# Mutating a nanobody against a CinA family protein

The target is a CinA family protein from Terrimonas ferruginea, possibly a single domain of it. The site comprises its C-terminal helix and tail and a neighbouring strand.

Target sequence: MINANLLNPIRDHLIQEQETLAVAESVTSGLLQFMFSQVDEASRFYEGGITVYNLQQKIRQLAVDPVHARQTNCVSEKVAEQMAKHVARLFGSNWGIGITGYASPVPEGNNKVYAYLAIAHGKEICYKGRLEAPEENAMAANQNYYAKSALTKLLMCLEQVVS

Starting nanobody: QVQLQESGGGLVQPGGSLRLSCAASGLTSDRYIMGWFRQAPGKEREFVAMILWSSGLADYADSVKGRFTISRDNGKNTVYLQMDSLKPEDTAVYYCAARRPTRFLSEEAESFDSWGQGTQVTVSS

Predicted starting complex, target first:
């Protein structure tokens, strides 16, 4: 897979600004981590990431608010924001990505396919939003769509940095 | 001040195409985000698409992805919205918008500080 048209500019921006990135995944299950690992010179900007696939691990590894996470089945804007901020803190990176959602229709998501994405820089959220996907798509296609969307939003954030 | 003027709206049958143009003036840098929003009667203004002026990197509302294409021509200071496979629910006034770069990427209408007057698109048989 490849998304080189997104990944290479992301690398170039981060290296030029001497900044680093970490990722926290749920629904994408390591796909963003894999994509960043494929980039030449990844070690200069990519600190790594973590897949936190359930409530307990989001709480344990990333200190996600347990009350709110239970109320939302871990699928909310606030959970994604906490994942983004807290993974950056965990890895000591400047940037953090958090993504949580559904890749296929399930009762907990009212049979809708959607995810929340957040991107943090330092203590601030540079992007937060909801990504929607067609219910009829295969799970892997939705996971790829979410990962590409995350790359697109990150690159847009990086290109909007004002000195 | 950034000034924006839309053109290209009109009446089209379902399944048809239209191309909207937005002439921009007063851009003080190449870092603006340009966008298209739309507003149907009785509804709030809705994000359609945005494009980074400098790189041409674009993003879309999920409801129009695969049907609409935003583009820009830096030499003409113009943003375009190519709308294909139009549906009756695309009927709206379409607005061109611009915002200065910030560290916060937002698709909310309130984050855009320059607006055109709008152009009507009607999709009807």
């Amino acid at each position: 897979m490849i998304n080189a048209n997104l990944l290479n500019p992301i690398r170039d921006h981060l290296i030029q600004e001497q900044e680093t990135l970490a990722v926290a995944e749920s629904v994408t299950s390591g796909l963003l981590q894999f994509m960043f690992s494929q980039v030449d010179e990844a070690s200069r900007f990519y600190e790594g990431g973590i897949t936190v696939y359930n409530l307990q691990q989001k709480i344990r590894q990333l200190a996600v608010d347990p009350v709110h996470a239970r109320q939302t089945n871990c699928v909310s804007e606030k959970v994604a924001e906490q994942m983004a901020k807290h993974v950056a803190r965990l890895f000591g990176s400047n940037w953090g990505i958090g993504i949580t959602g559904y890749a296929s229709p399930v009762p907990e998501g009212n049979n809708k396919v959607y995810a929340y994405l957040a991107i943090a820089h330092g203590k601030e959220i540079c992007y937060k939003g909801r990504l929607e996907a067609p219910e009829e798509n295969a799970m892997a296609a939705n996971q790829n769509y979410y990962a590409k969307s995350a790359l697109t939003k990150l690159l847009m954030c990086l290109e909007q940095v004002v000195s | 001040q950034v000034q924006l003027q839309e053109s290209g709206g009109g009446l089209v049958q379902p399944g048809g195409s239209l191309r909207l143009s937005c002439a921009a003036s007063g851009l003080t840098s190449d870092r603006y985000i340009m966008g298209w929003f739309r507003q149907a009667p009785g509804k709030e203004r809705e994000f359609v698409a945005m494009i980074l002026w400098s790189s041409g990197l674009a993003d879309y509302a999920d409801s129009v992805k695969g049907r609409f294409t935003i583009s820009r021509d830096n030499g003409k200071n113009t943003v375009y919205l190519q709308m294909d496979s139009l549906k009756p629910e695309d009927t709206a006034v379409y607005y061109c918008a611009a915002r200065r770069p910030t560290r916060f990427l937002s698709e909310e209408a309130e984050s855009f500080d320059s607006w055109g007057q709008g152009t009507q698109v009607t999709v009807s048989s």

All structures and binding changes here are computed predictions, not experimental observations. Numbering runs sequentially along each chain, and mutations are always in the nanobody. The starting design is the current lead until a variant beats it.

## Trial 1: Asp59 to Thr, Pro101 to Asp

With these mutations in place, predicted binding is much weaker than for the current lead. In CDR2, Asp59 forms a salt bridge with target Lys153, while Pro101 in CDR3 rests on target Val162. The variant has no reliable pose, but removing a charge pair and putting an acid beside valine could both hurt.

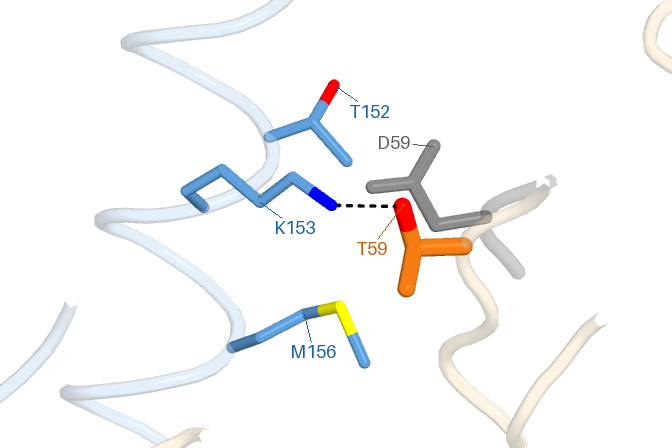
Asp59 to Thr, with the old side chain gray, the new one orange, and target Thr152, Lys153 and Met156 blue. The close-ups each come from a single predicted structure, whose polar contacts are dashed; the text counts only contacts that most of the models share.

## Trial 2: Met50 to Ser, Leu105 to Val

This pair greatly loosens the binder's predicted grip. Both original residues touch target Met156, and Leu105 also lies against target Tyr127, Lys153 and Cys157. The variant cannot be placed confidently; shorter side chains probably leave this patch poorly covered.

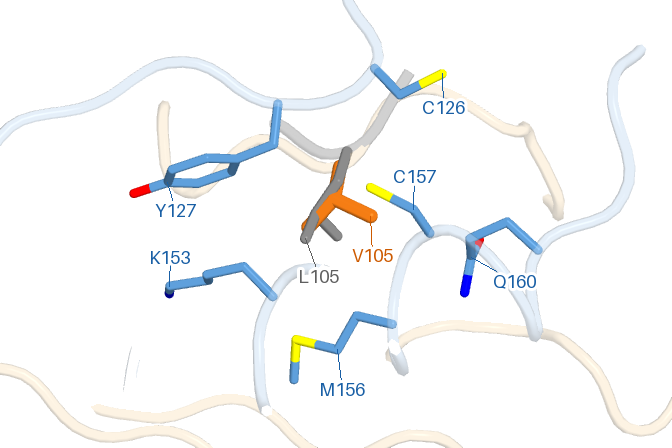
Leu105 to Val among target Tyr127, Lys153, Met156 and Cys157.

## Trial 3: Ser55 to Asn, Asp59 to Gln

The expected effect on affinity is strongly detrimental. Ser55 hydrogen-bonds to target Glu159, and a neutral Gln59 cannot replace the salt bridge to target Lys153. Without a trustworthy pose, either mutation could be responsible.

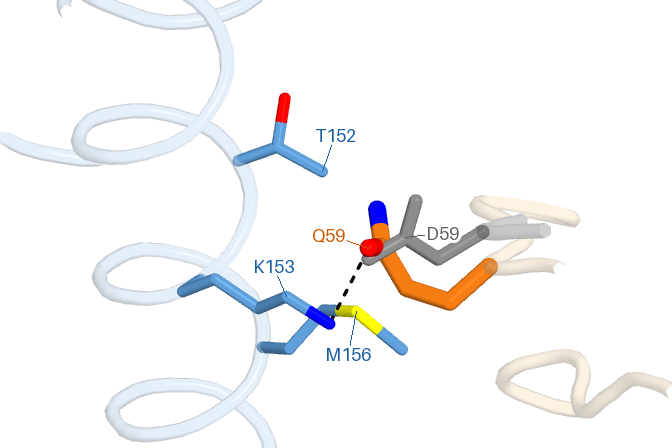
Asp59 to Gln beside target Thr152, Lys153 and Met156.

## Trial 4: Leu57 to Thr, Thr102 to Ser

This variant is predicted to be a much better binder and becomes the current lead. Leu57 lies against target Leu155 and Met156. Threonine keeps the first contact and adds a hydrogen bond to target Glu159, so its mix of methyl and hydroxyl plausibly suits the edge of a hydrophobic patch.

Residue 102 only grazes the target before and after, though its contribution cannot be separated. The gain comes despite lost hydrogen bonds from Arg31 to the target's Val161 backbone and from Arg103 to target His121.

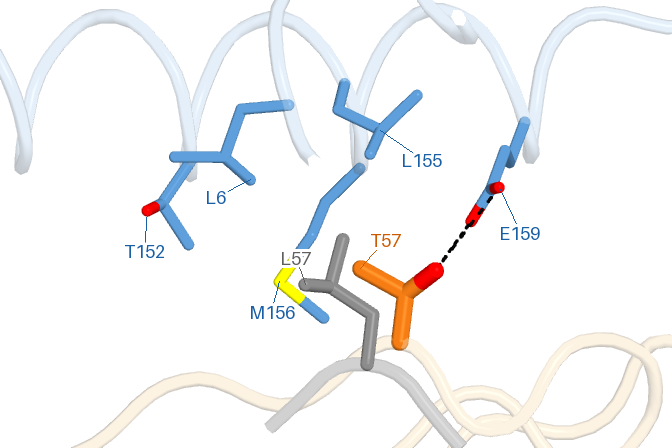
Leu57 to Thr near target Leu155, Met156 and Glu159.

## Trial 5: Arg103 to Met, Leu105 to Phe

Carrying these mutations, the binder is severely impaired in modelled binding relative to the current lead. Residue 103 remains peripheral. Phe105 keeps leucine's packing partners and its backbone hydrogen bond with target Cys126, and its neighbours even gain contacts. The contacts do not explain the loss, although the ring may fit less comfortably.

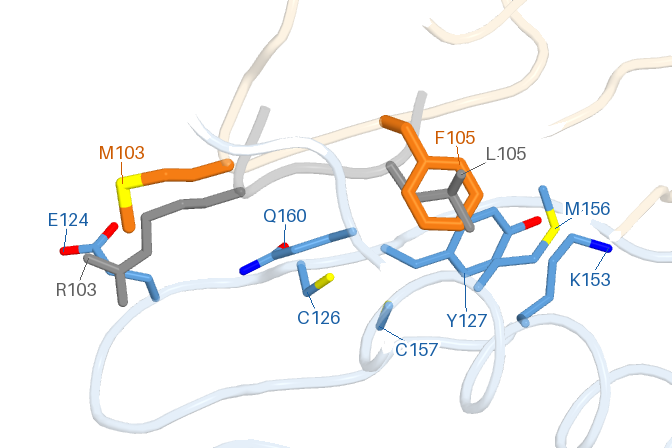
Leu105 to Phe and Arg103 to Met, with target Glu124, Cys126, Tyr127 and Met156.

## Trial 6: Phe104 to Ile, Glu107 to Leu

With this pair, computed binding is far weaker. Residue 104 makes only glancing contact either way. Leu107 gives up glutamate's salt bridge to target Lys153, and Leu105 loses its contact with that lysine too, making this region the likelier source of trouble.

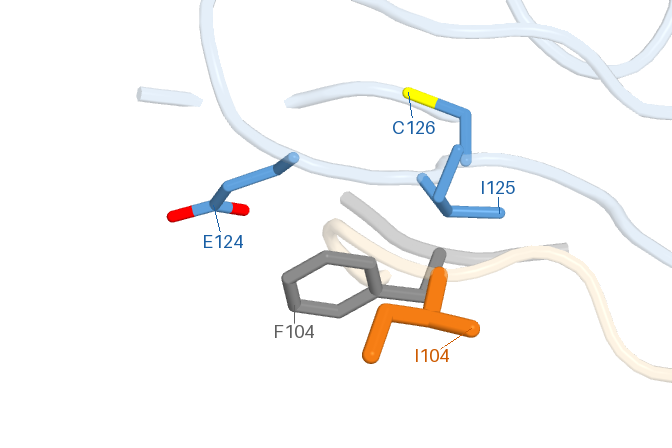
Phe104 to Ile beside target Glu124, Ile125 and Cys126.

## Trial 7: Thr57 to Lys, Ala58 to Trp

These changes sharply loosen the predicted grip, and no dependable pose emerges. Lysine might in principle pair with target Glu159, but it replaces a compact residue already bonded there. Ala58 just brushes target Thr152 and Met156, where tryptophan may lack room.

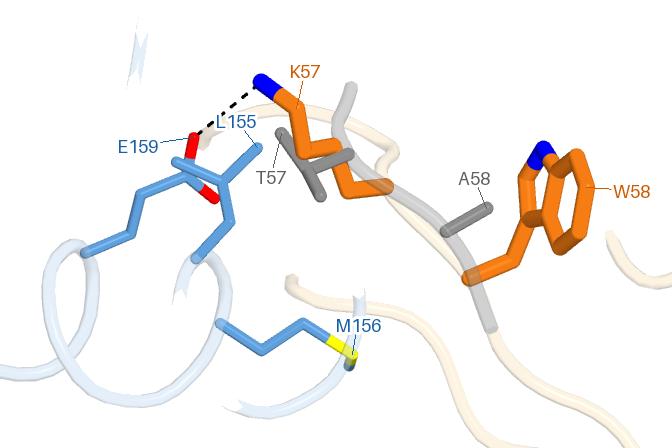
Thr57 to Lys and Ala58 to Trp near target Leu155, Met156 and Glu159.

## Trial 8: Leu105 to Asp, Glu107 to Arg

The predicted effect on affinity is very damaging. The pose is uncertain, but chemistry suggests two problems: Asp105 brings charge into a largely hydrophobic patch, and Arg107 offers target Lys153 a like charge instead of an acidic partner.

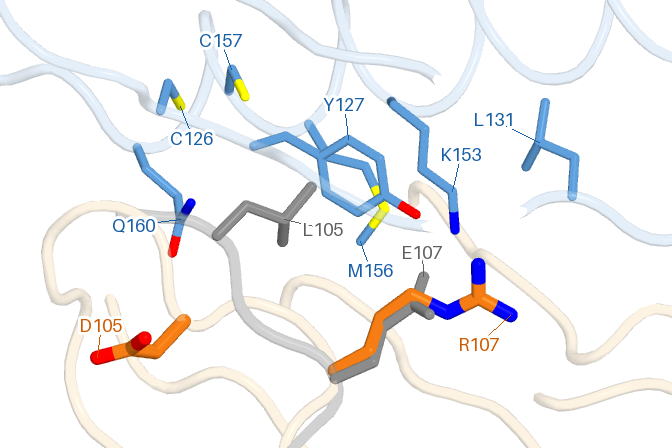
Leu105 to Asp and Glu107 to Arg, laid onto the earlier pose, with target Tyr127, Lys153 and Met156.

## Trial 9: Met34 to Leu, Ala109 to Pro

The prediction here is a better binder, and both mutations join the current lead. Neither position holds a steady target contact before or after, so the effect is presumably indirect, perhaps through core packing or a stiffer CDR3. Arg31 regains its bond to the target's Val161 backbone, Pro101 settles on target Val162, and the Phe104 backbone bonds to target Gln160, while Ile33 loses contact with that glutamine.

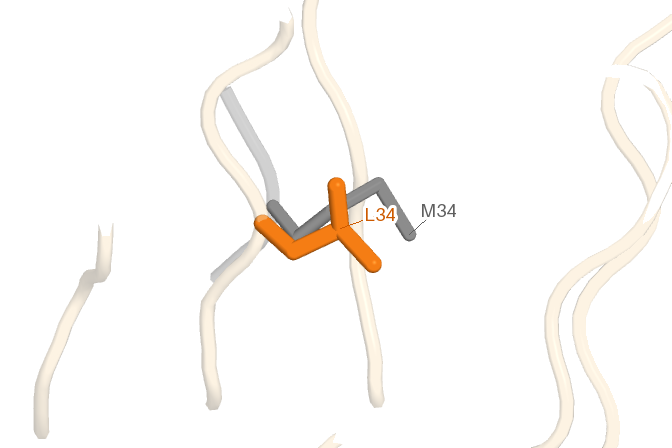
Met34 to Leu, with no target residue close enough to draw.

## Trial 10: Thr57 to Leu, Ser102 to Gly

With these mutations, the binder falls far behind the current lead in predicted binding. Leucine recovers contact with target Met156 but forfeits the bond to target Glu159, consistent with trial 4. Gly102 also drops the backbone hydrogen bond that serine now makes to target Gln160, and the regained Arg31 and Pro101 contacts disappear, so position 57 cannot take all the blame.

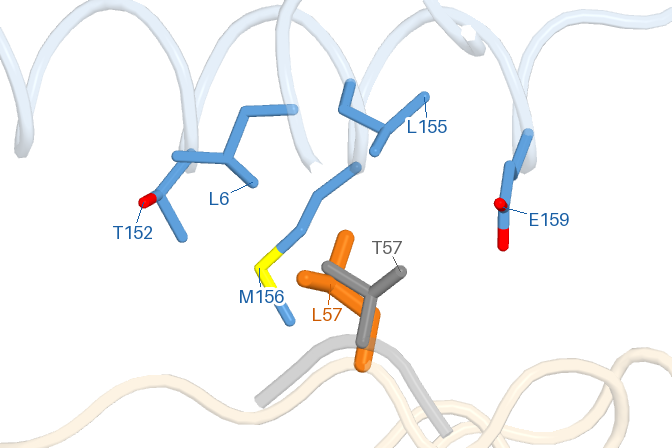
Thr57 to Leu near target Leu155, Met156 and Glu159.

## Trial 11: Thr57 to Val, Leu105 to Pro

With both in place, expected binding is much weaker, and there is no credible pose. Valine lacks the hydroxyl for target Glu159. Proline has no amide hydrogen and constrains the chain, which may disrupt backbone pairing with target Cys126.

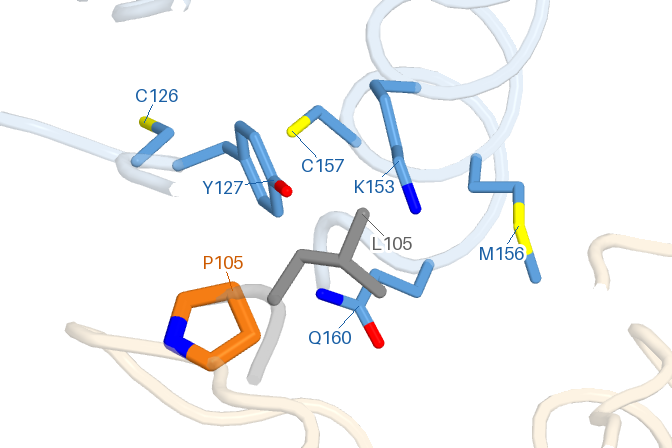
Leu105 to Pro, laid onto the earlier pose, with target Cys126, Tyr127 and Met156.

## Trial 12: Pro101 to Phe, Phe104 to Tyr

This pair tightens the predicted grip and is carried into the current lead. Residue 101 shifts its packing from target Val162 to Gln160. Tyr104 keeps the backbone bond to that glutamine, hydrogen-bonds to target Glu124 where phenylalanine merely rests against it, and contacts target Ile125.

Arg31 moves its bond to the target's Gln160 backbone, and Ile33 returns to the same residue. The added hydroxyl and fuller enclosure of the glutamine may both help.

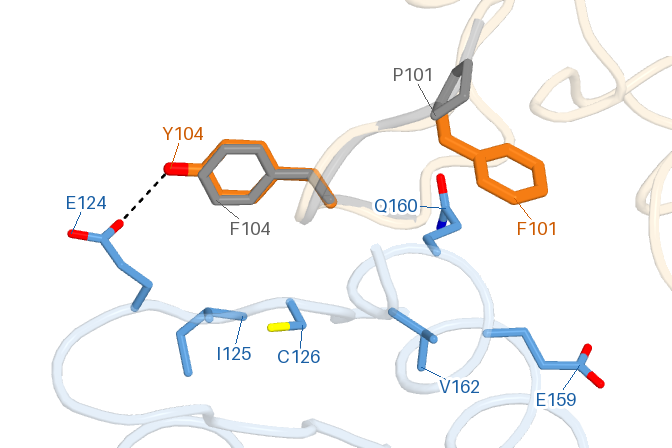
Phe104 to Tyr and Pro101 to Phe, with target Glu124, Ile125, Gln160 and Val162.

## Trial 13: Asp59 to Glu, Glu107 to Leu

The modelled effect on affinity is strongly detrimental. Glu59 preserves aspartate's contacts, including its salt bridge. Leu107 trades its own bridge to target Lys153 for packing against target Tyr127, and Arg31 loses its bond. Together with trial 6, this suggests that the acid at 107 matters, though neither trial isolates it.

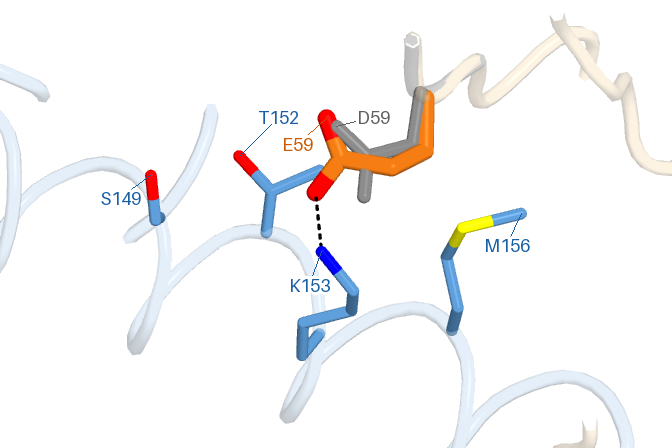
Asp59 to Glu beside target Thr152, Lys153 and Met156.

## Trial 14: Phe101 to Arg, Tyr104 to Arg

This variant is predicted to be a worse binder. Arg101 contacts target Gln160 and Val162 and bonds to the target's Glu159 backbone. Arg104, however, only skims the strand and forms no salt bridge with target Glu124. Losing tyrosine's contacts and the Arg31 bond probably outweighs the gains.

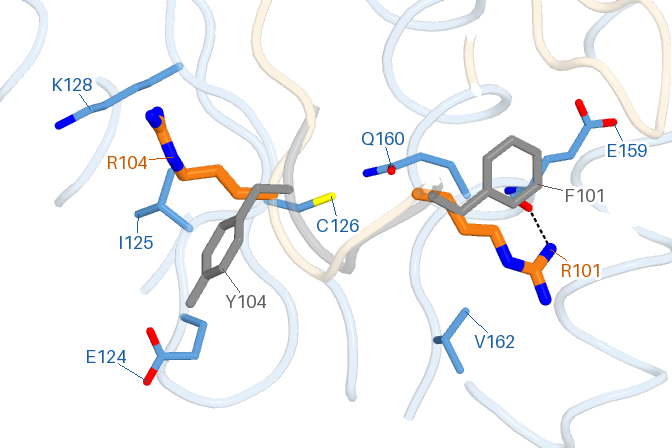
Tyr104 to Arg and Phe101 to Arg, with target Glu124, Lys128, Glu159 and Gln160.

## Trial 15: Phe101 to Leu, Tyr104 to Gly

Carrying this pair, the binder is greatly impaired in predicted binding. Both positions still engage target Gln160, but glycine cannot reach target Glu124 or Ile125. That points to the missing tyrosine side chain, although Leu101 may contribute.

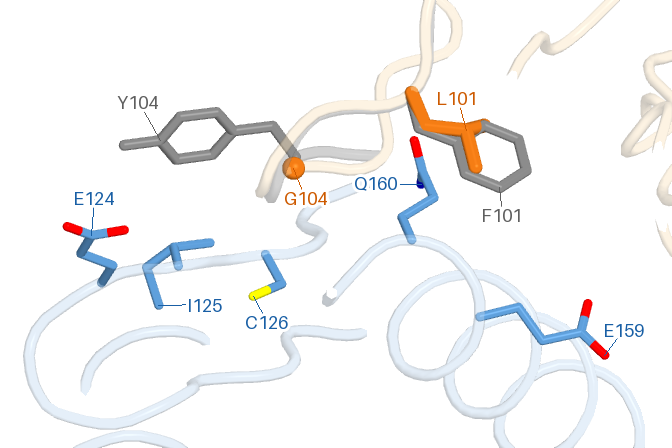
Tyr104 to Gly and Phe101 to Leu, with target Glu124, Ile125 and Gln160.

## Trial 16: Phe101 to Tyr, Leu105 to Gly

With these mutations, computed binding is weaker than for the current lead. Tyr101 still lies on target Gln160, while Gly105 loses leucine's packing and the backbone bond with target Cys126. New contacts from Leu52, Thr57 and Arg103 may explain why the loss is milder than in other trials involving position 105.

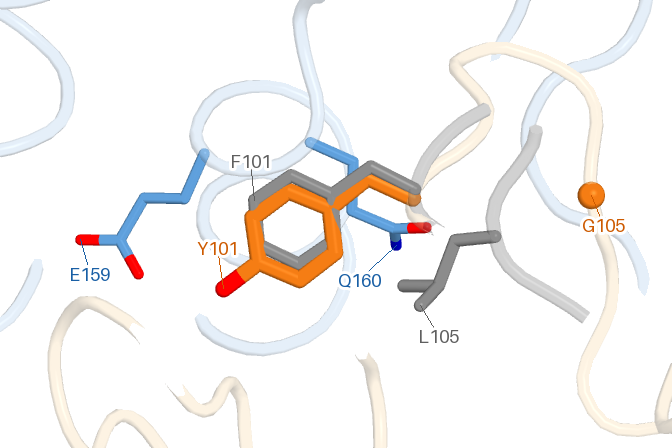
Leu105 to Gly and Phe101 to Tyr, with the old binder laid onto the new pose, near target Glu159 and Gln160.

## The final design and what the target wants

The best design comes from trial 12 and is predicted to bind far better than the start, with a confidently modelled interface. It carries Met34 to Leu, Leu57 to Thr, Pro101 to Phe, Thr102 to Ser, Phe104 to Tyr and Ala109 to Pro.

Final sequence: QVQLQESGGGLVQPGGSLRLSCAASGLTSDRYILGWFRQAPGKEREFVAMILWSSGTADYADSVKGRFTISRDNGKNTVYLQMDSLKPEDTAVYYCAARRFSRYLSEEPESFDSWGQGTQVTVSS

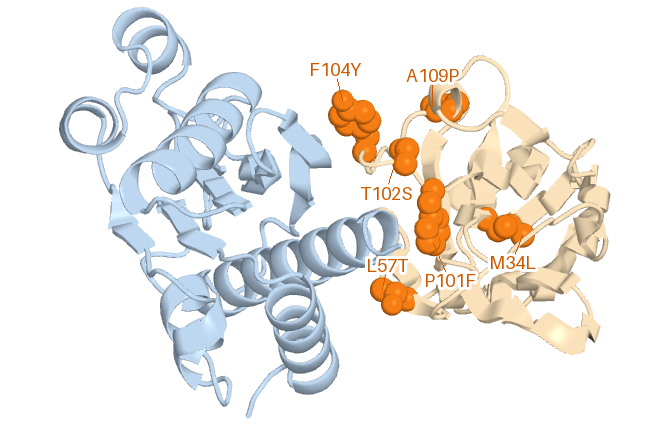
The final complex, with the target pale blue, the binder pale orange and the changed side chains as orange spheres.

The predictions favor hydrophobic cover for target Met156 from Met50, Leu52 and Leu105, the last also pairing its backbone with target Cys126. Around that centre they favor acids at 59 and 107 for target Lys153, small hydroxyl residues at 55 and 57 for target Glu159, and tyrosine at 104 for target Glu124 and Ile125. Target Gln160 is surrounded by packing from Ile33 and Phe101 and hydrogen bonds from Arg31, Arg99 and the CDR3 backbone. Framework Asp62 and Lys65, never varied, hold target Tyr145.

Because the mutations come in pairs, these preferences remain inferences. The predictions argue against removing either acid, losing the hydroxyl at 57, stripping the ring from 104 or replacing Leu105, even when the replacement appears to keep every contact.